Client: The target is a DUF5606 domain-containing protein from a Bacteroidales bacterium, with this sequence: MSLKGILSIATYPGLYKHVAQAKNGLIVESIVDGKRTMAYATSRISALEDISIYTTDGDTKLSDVYKNIYNVLEGKPTPFAPKKAKDEELIELFAKALPNWDTDRVYVSDIKRAFSWYNILVEKGYVDGKDDEPEQKEAEAPAAEGEAAQEGGVKTRKRTRKKAADTDAEANAEAPKAE

The starting design is a 66-residue minibinder: PSEEEIFAPYGGLYISEPSESSFYINYYLLRELEKKGELSPEEEEAYYYYLYFIRYYLEQKRRRNQ

The predicted pose of the binder on its target:
Amino acid sequence: MSLKGILSIATYPGLYKHVAQAKNGLIVESIVDGKRTMAYATSRISALEDISIYTTDGDTKLSDVYKNIYNVLEGKPTPFAPKKAKDEELIELFAKALPNWDTDRVYVSDIKRAFSWYNILVEKGYVDGKDDEPEQKEAEAPAAEGEAAQEGGVKTRKRTRKKAADTDAEANAEAPKAE
Amino acid sequence: PSEEEIFAPYGGLYISEPSESSFYINYYLLRELEKKGELSPEEEEAYYYYLYFIRYYLEQKRRRNQ
């Protein structure tokens, strides 16, 4: 199971895959219906592989939480519509998958979001109960994507022509009002 | 805003360890905003979000190489 390449866009329902770079944003494709749209740079774009959930003992990667949910539900989607479920139903199921979840930092709305994503992902085969493993199912898209992705960013430290040092100073100048 | 607020876009679902693919996406979007020159308040907020994301990723990658 791998969450690589799966994006959440704050203003857009559902989940997306990156397709191409575009002026002022990205062209993305909905996992739900396969339609392509523009995700503008002002839209907060988050990769699910980067996301974790707070627990009382630290945090747990979303992919590991989904492995647990998959096992609890025996590979099926949730037995309720997450957006319409009672809080008690959501919490009861979530606690089976992550008993030590941090009740002070994780809200019911987060749980609804996590289950809504799970239902999309399990239905489309992105969640299958295996470890979050990067071994390539590469016969598909990864080989082409890997070559294209590598072109753009070998040396992210190379800010000499874009004043990367000024960027650090600029960030400091913008932030320090409490001092 | 604090770094914690920036990296927790969904409250209890937060960005813990940015991936390389996320780095390239955020870097690309940062550059697109830089090209505009004048940014609306919403665009400015997004600009700093991407900037902090990139700095965080680079710092973590540097520590792993040490």

Consultant: Every structure and binding outcome here comes from computation rather than experiment.

Client: The first step edits the binder with Asn26Tyr and Leu58Tyr. Does that tend to improve or spoil binding?

Consultant: Neither, by prediction. Asn26, in the second helix, has no steady contact, whereas tyrosine rests against target Ser46 and hydrogen-bonds to target Asp50 and the Ala47 backbone. Position 58, in the third helix, stays uninvolved. The added contacts bring no clear gain, so the starting design remains the reference, our best so far.

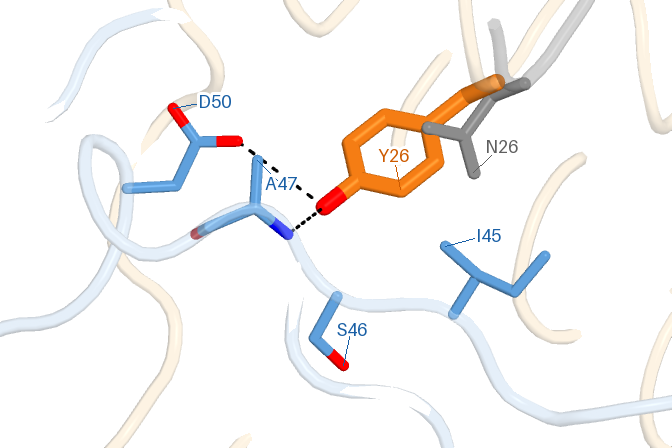
Asn26Tyr near target Ser46, Ala47 and Asp50, with the old side chain gray, the new one orange and target residues blue. Only one of the repeated predictions is pictured each time, with dashes for its possible hydrogen bonds; some don't hold up in repeat predictions, and the text doesn't count them.

Client: I only have budget for improvements. Does Gly12Val with Ser16Arg qualify?

Consultant: It doesn't; predicted binding falls sharply, with no reliable placement on the target. These loop residues flank the binder's strand. Gly12 hydrogen-bonds through its backbone to target Asp110, while Ser16 pairs backbones with target Asp50 and bonds to target Ser52. Larger side chains may crowd either spot.

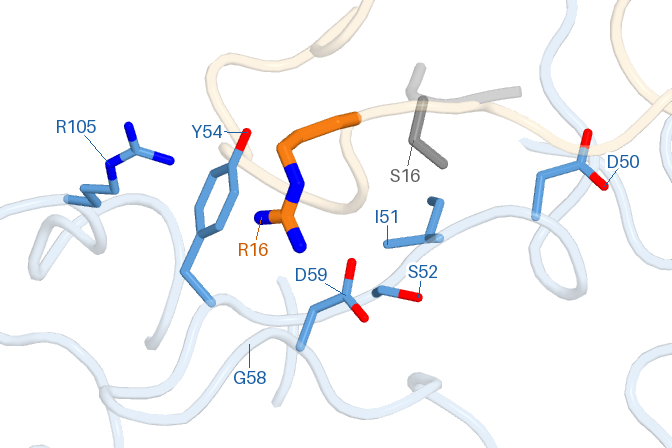
Ser16Arg beside target Asp50, Ser52 and Asp59.

Client: Where does Leu29Asp with Leu58Gln land relative to the reference?

Consultant: Far below it in the prediction, without a dependable pose. Leu29, in the second helix, nestles against target Gly25, Leu26 and Ala41, a largely nonpolar patch where a charge is probably costly. Leu58 has no steady contact, but its edit could still affect the binder's fold.

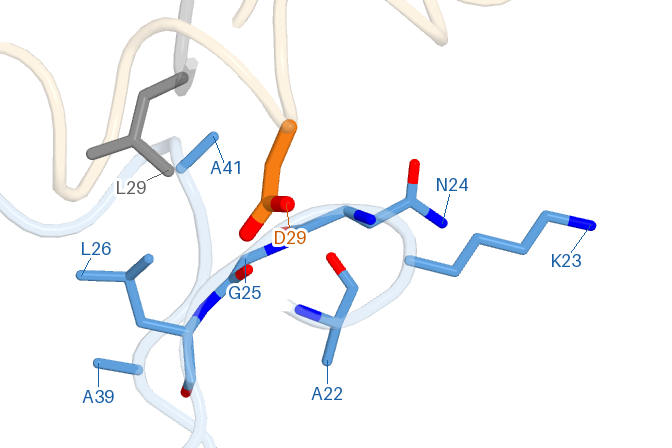
Leu29Asp near target Gly25, Leu26 and Ala41, with the variant overlaid on the earlier pose.

Client: True or false: Leu13Asp with Leu58Gln strengthens binding.

Consultant: False; predicted binding is much weaker, and the pose is uncertain. Leu13, on the strand, sits against target Ile53, Arg113 and Trp117. Aspartate may pay heavily for shedding water there, even near an arginine. Since Leu58Gln appears again, I can't exclude it as the cause.

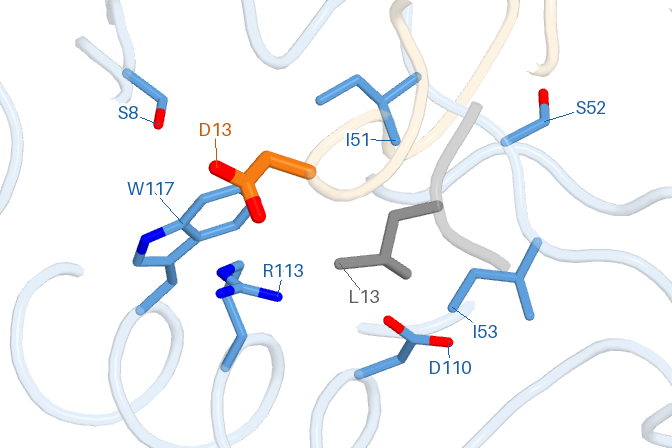
Leu13Asp near target Ile53, Arg113 and Trp117, with the variant overlaid on the earlier pose.

Client: With Glu4Ile, Tyr14Ser, Ile15His and Ser16Thr, does it bind more or less avidly?

Consultant: Far less avidly, the prediction says, and no convincing complex forms. Tyr14 pairs its strand backbone with target Ser52, lies against target Tyr54 and hydrogen-bonds to target Asp59. Serine can't supply that ring or reach, and threonine may disturb Ser16's bonds. Glu4 and Ile15 only graze the target. I suspect the strand region, but no edit is isolated.

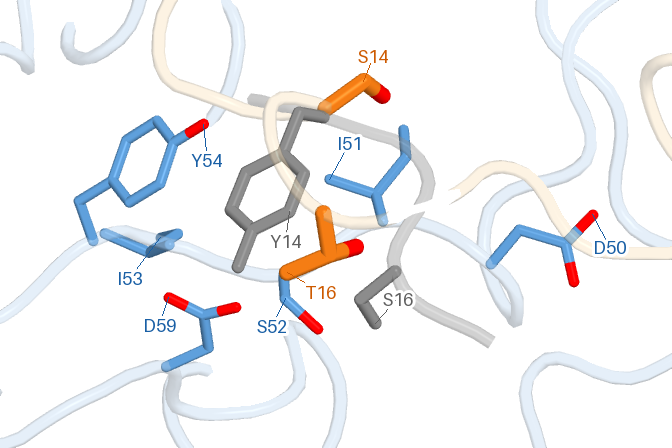
Tyr14Ser and Ser16Thr along target Asp50, Ser52, Tyr54 and Asp59.

Client: Do Ser22Ala and Phe53Tyr help or spoil binding?

Consultant: They are predicted to spoil it badly, leaving no trustworthy pose. Ser22, in the second helix, hydrogen-bonds to target Asp50, which Phe53 brushes from the third helix. One edit removes a hydroxyl and the other adds one nearby, so either could upset the bonding around that carboxylate.

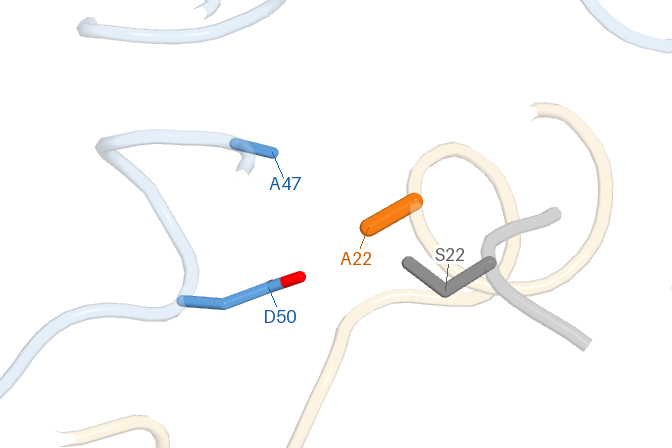
Ser22Ala beside target Ala47 and Asp50.

Client: Does Tyr10Phe with Ser16Arg earn a place in my budget?

Consultant: It doesn't; expected binding drops steeply and the placement is unresolved. Tyr10, in a loop, lies against target Arg113 and Trp117 and hydrogen-bonds to target Ser8. Phenylalanine keeps the ring but lacks the hydroxyl. That may matter, though Ser16Arg also belongs to an earlier losing pair.

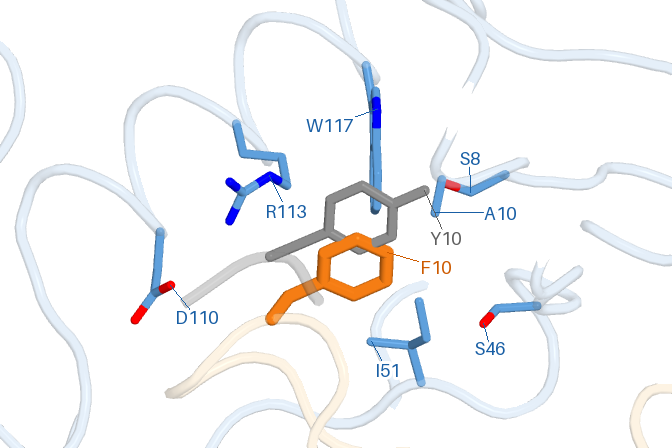
Tyr10Phe among target Ser8, Arg113 and Trp117.

Client: Where do Leu30Tyr, Tyr50Asn and Leu58Tyr put us?

Consultant: Above the reference in predicted binding, so all three carry forward. Tyr50, in the third helix, hydrogen-bonds to the backbone of target Ala41 and Ser43, whereas asparagine only skims Ala41. Tyr30 gains a faint touch on target Glu170, and Tyr58 has no steady partner. These contacts don't explain the gain, though the binder does settle differently.

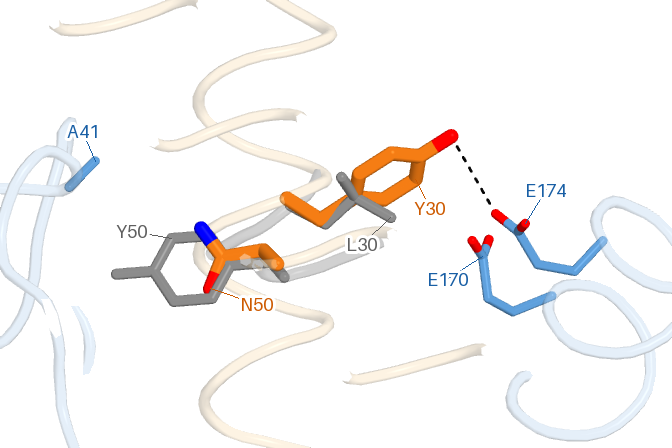
Tyr50Asn and Leu30Tyr with target Ala41, Glu170 and Glu174, the old binder overlaid on the new pose.

Client: True or false: Tyr27Lys, Leu29Gln and Glu32Tyr strengthen binding.

Consultant: False; predicted binding is essentially unchanged, and the reference stays. Gln29 gives up target Gly25 and Leu26, keeps Ala41 and bonds to the target's Tyr40 backbone. Tyr32 trades a hydrogen bond to the target's Asn24 backbone for packing on Asn24 and Ala41. Position 27 stays out of contact. Gains and losses may cancel as the pose moves, and position 29 apparently tolerates a neutral polar residue here.

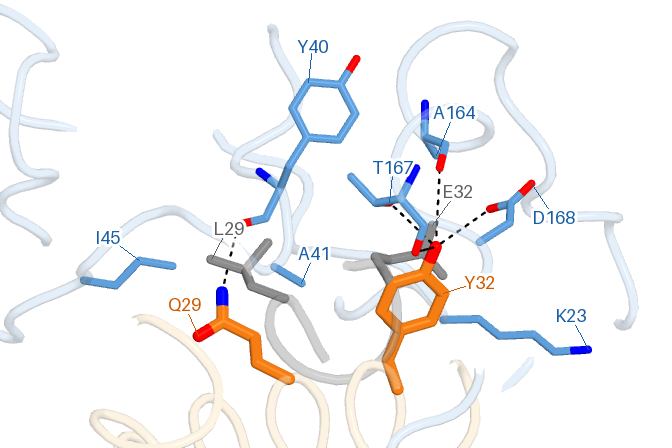
Leu29Gln and Glu32Tyr near target Lys23, Tyr40 and Ala41.

Client: Does Leu13Tyr with Glu42Asp bind more or less avidly?

Consultant: Less avidly, as modelled. Tyr13 keeps leucine's neighbors, adds target Ile51 and Ala114, and bonds to the backbone of target Asp110 and Ala114. The shorter Asp42, in the third helix, loses target Thr42. The pose moves, so perhaps the ring is too bulky, or the lost contact matters. More contacts don't guarantee a better design.

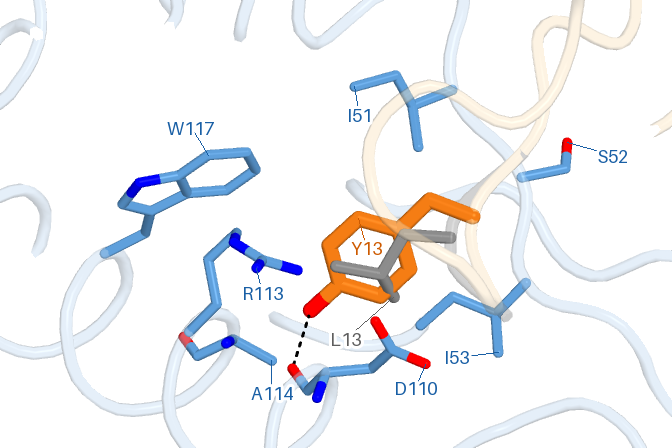
Leu13Tyr among target Ile53, Asp110, Ala114 and Trp117.

Client: Do Ala8His, Glu17Tyr, Pro18Val and Ser21Glu improve or spoil things?

Consultant: They are predicted to improve binding, and this becomes the reference. Unlike alanine, His8 reaches from its loop to pack against and hydrogen-bond with target Tyr54. Tyr17 replaces a barely engaged acid near target Asp50, covering Glu49 and Asp50 and bonding to the Glu49 backbone. Val18, like proline, only brushes Asp50. Glu21 swaps serine's bond to target Glu49 for one to the target's Gly5 backbone, despite the like charge nearby. The new rings plausibly help, but the credit is shared.

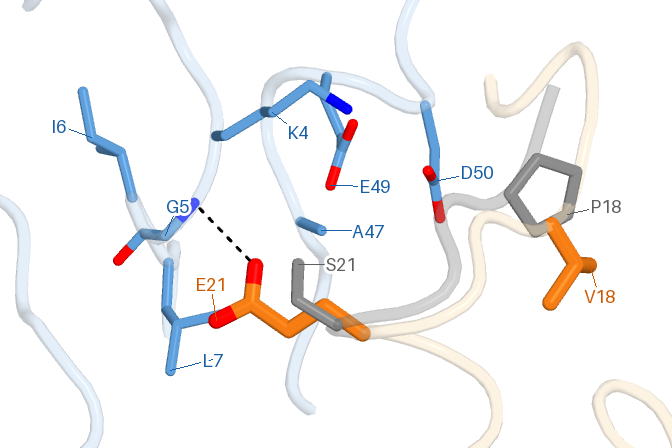
Ser21Glu and Pro18Val near target Gly5, Glu49 and Asp50.

Client: Do Tyr14Leu, Ser16Arg and Glu32Arg qualify for my budget?

Consultant: They don't; computed binding goes down. Both backbone pairings survive, but Leu14 loses the hydrogen bond to target Asp59. Arg16 forms a salt bridge there while giving up serine's bonds to target Ser52 and the Asp50 backbone. Arg32 moves from target Asn24 to Lys23. Arginine can evidently fit at 16 in this design, yet its salt bridge seems not to repay the losses.

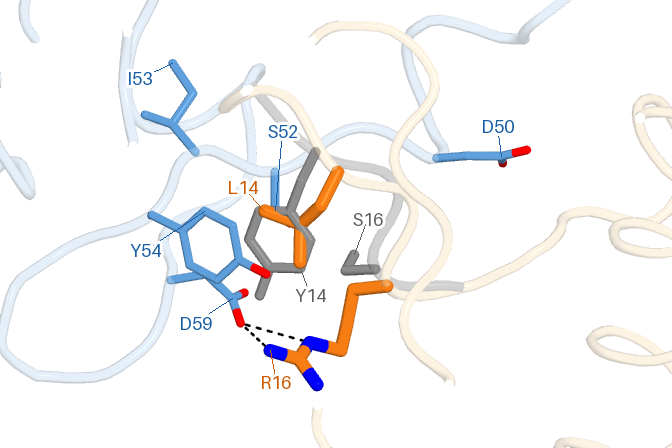
Tyr14Leu and Ser16Arg by target Asp50, Ser52 and Asp59, the old binder overlaid on the new pose.

Client: Where does His8Arg with Glu21Asp land?

Consultant: Below the reference, by prediction. Arg8 still touches target Tyr54 but loses the hydrogen bond and brings positive charge near target Arg105. Asp21 exchanges target Gly5 for a salt bridge with target Lys4, while staying near Glu49. Repulsion and lost hydrogen bonds may outweigh that bridge.

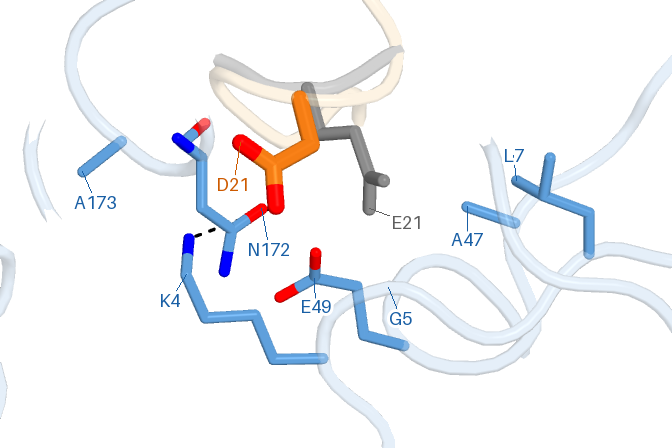
Glu21Asp near target Lys4, Gly5 and Glu49.

Client: True or false: Asn26Tyr with Leu51Tyr strengthens binding.

Consultant: True, predicted binding improves, and both enter the reference. Asn26 only grazes target Ile45, whereas tyrosine hydrogen-bonds to its backbone. Tyr51, in the third helix, reaches target Ala171, where leucine has no steady contact. The pose also adjusts. Asn26Tyr brings no clear gain in the first step, so the benefit may depend on Tyr51 or the intervening edits.

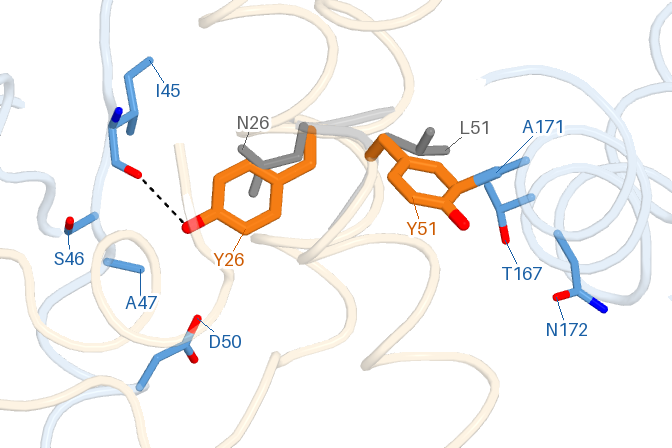
Leu51Tyr and Asn26Tyr with target Ile45 and Ala171, the old binder overlaid on the new pose.

Client: Does Glu21Tyr with Ala46Leu bind more or less avidly?

Consultant: Less avidly, in the prediction. Glu21 now forms a salt bridge with target Lys137, which tyrosine forfeits while reaching target Gly5 and His18. Leu46 extends beyond alanine's contact with target Thr42 onto Ser43 and Arg44, but binder Glu42 loses Thr42 as the pose moves. Lost charge pairing or crowding could be responsible.

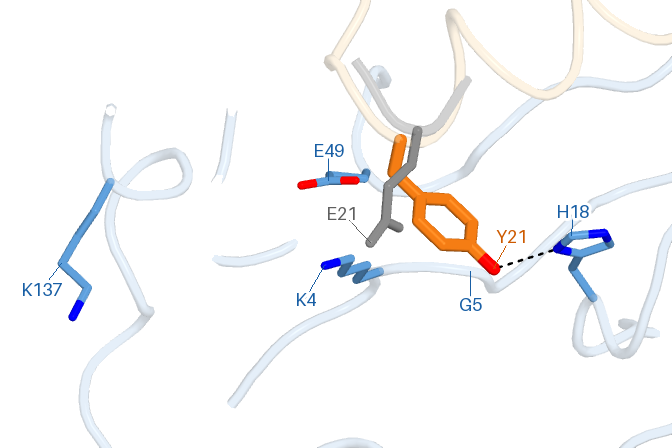
Glu21Tyr near target Lys4, His18 and Lys137.

Client: Do Tyr26Met and Ile54Ser tend to improve or spoil binding?

Consultant: They spoil predicted binding severely. Met26 touches target Ile45 but can't replace tyrosine's hydrogen bond. The binder shifts, and its Tyr17 loses target Glu49. Position 54 has no steady target contact either way, so serine may instead weaken the binder's own packing.

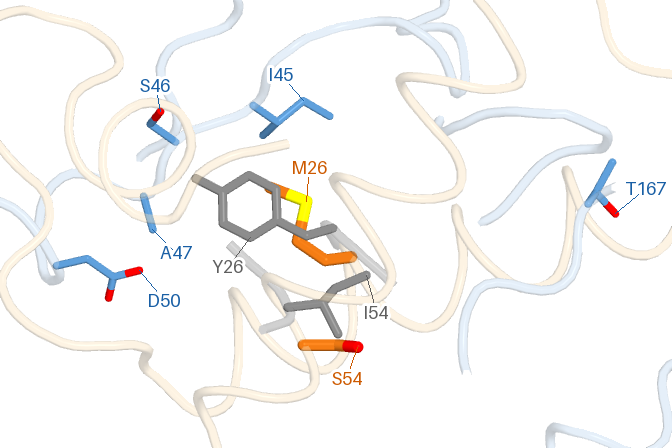
Tyr26Met and Ile54Ser with target Ile45, Ala47 and Asp50.

Client: Which design is best overall, and what does this target want?

Consultant: The best carries Ala8His, Glu17Tyr, Pro18Val, Ser21Glu, Asn26Tyr, Leu30Tyr, Tyr50Asn, Leu51Tyr and Leu58Tyr. Its predicted binding is far better than the start's, with a confidently modelled interface. Its sequence is: PSEEEIFHPYGGLYISYVSEESFYIYYYLYRELEKKGELSPEEEEAYYYNYYFIRYYYEQKRRRNQ

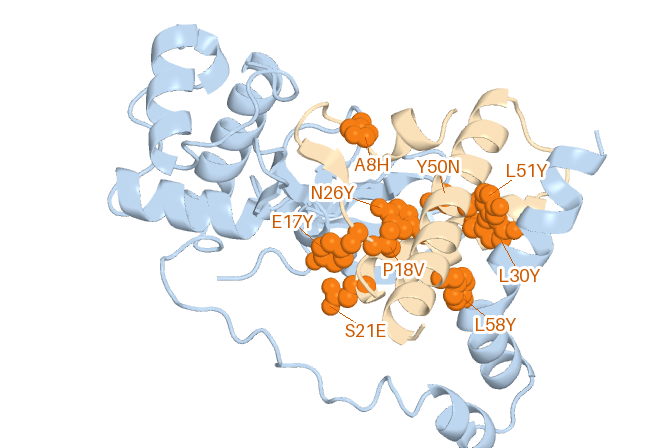
The final complex, target pale blue and binder pale orange, with side chains that differ from the start as orange spheres.

Consultant: The predictions favor preserving the binder's strand and flanking loops. That means Tyr10 bonding to target Ser8, tiny Gly12 by target Asp110, medium-sized nonpolar Leu13 against target Ile53 and Arg113, and Tyr14 pairing with target Ser52 while reaching Asp59. The target's acidic Glu49 and Asp50 suit the small hydroxyl side chains of binder Ser16, Ser19 and Ser22.

In the helices, they favor binder Tyr28 and an uncharged residue at 29 by the target's Leu26 and Ala41 patch, small Ala46 at target Thr42, and Glu45 opposite target Arg44. Useful additions appear to be rings that can hydrogen-bond at 8, 17 and 26, glutamate at 21 and tyrosine at 51.

They disfavor aspartate at 13 or 29, extra bulk at 12, 13, 16 or 46, arginine at 8, lost hydroxyls at 10, 14, 22 or 26, and serine at 54. Because the edits come in groups, each single-position preference remains an inference.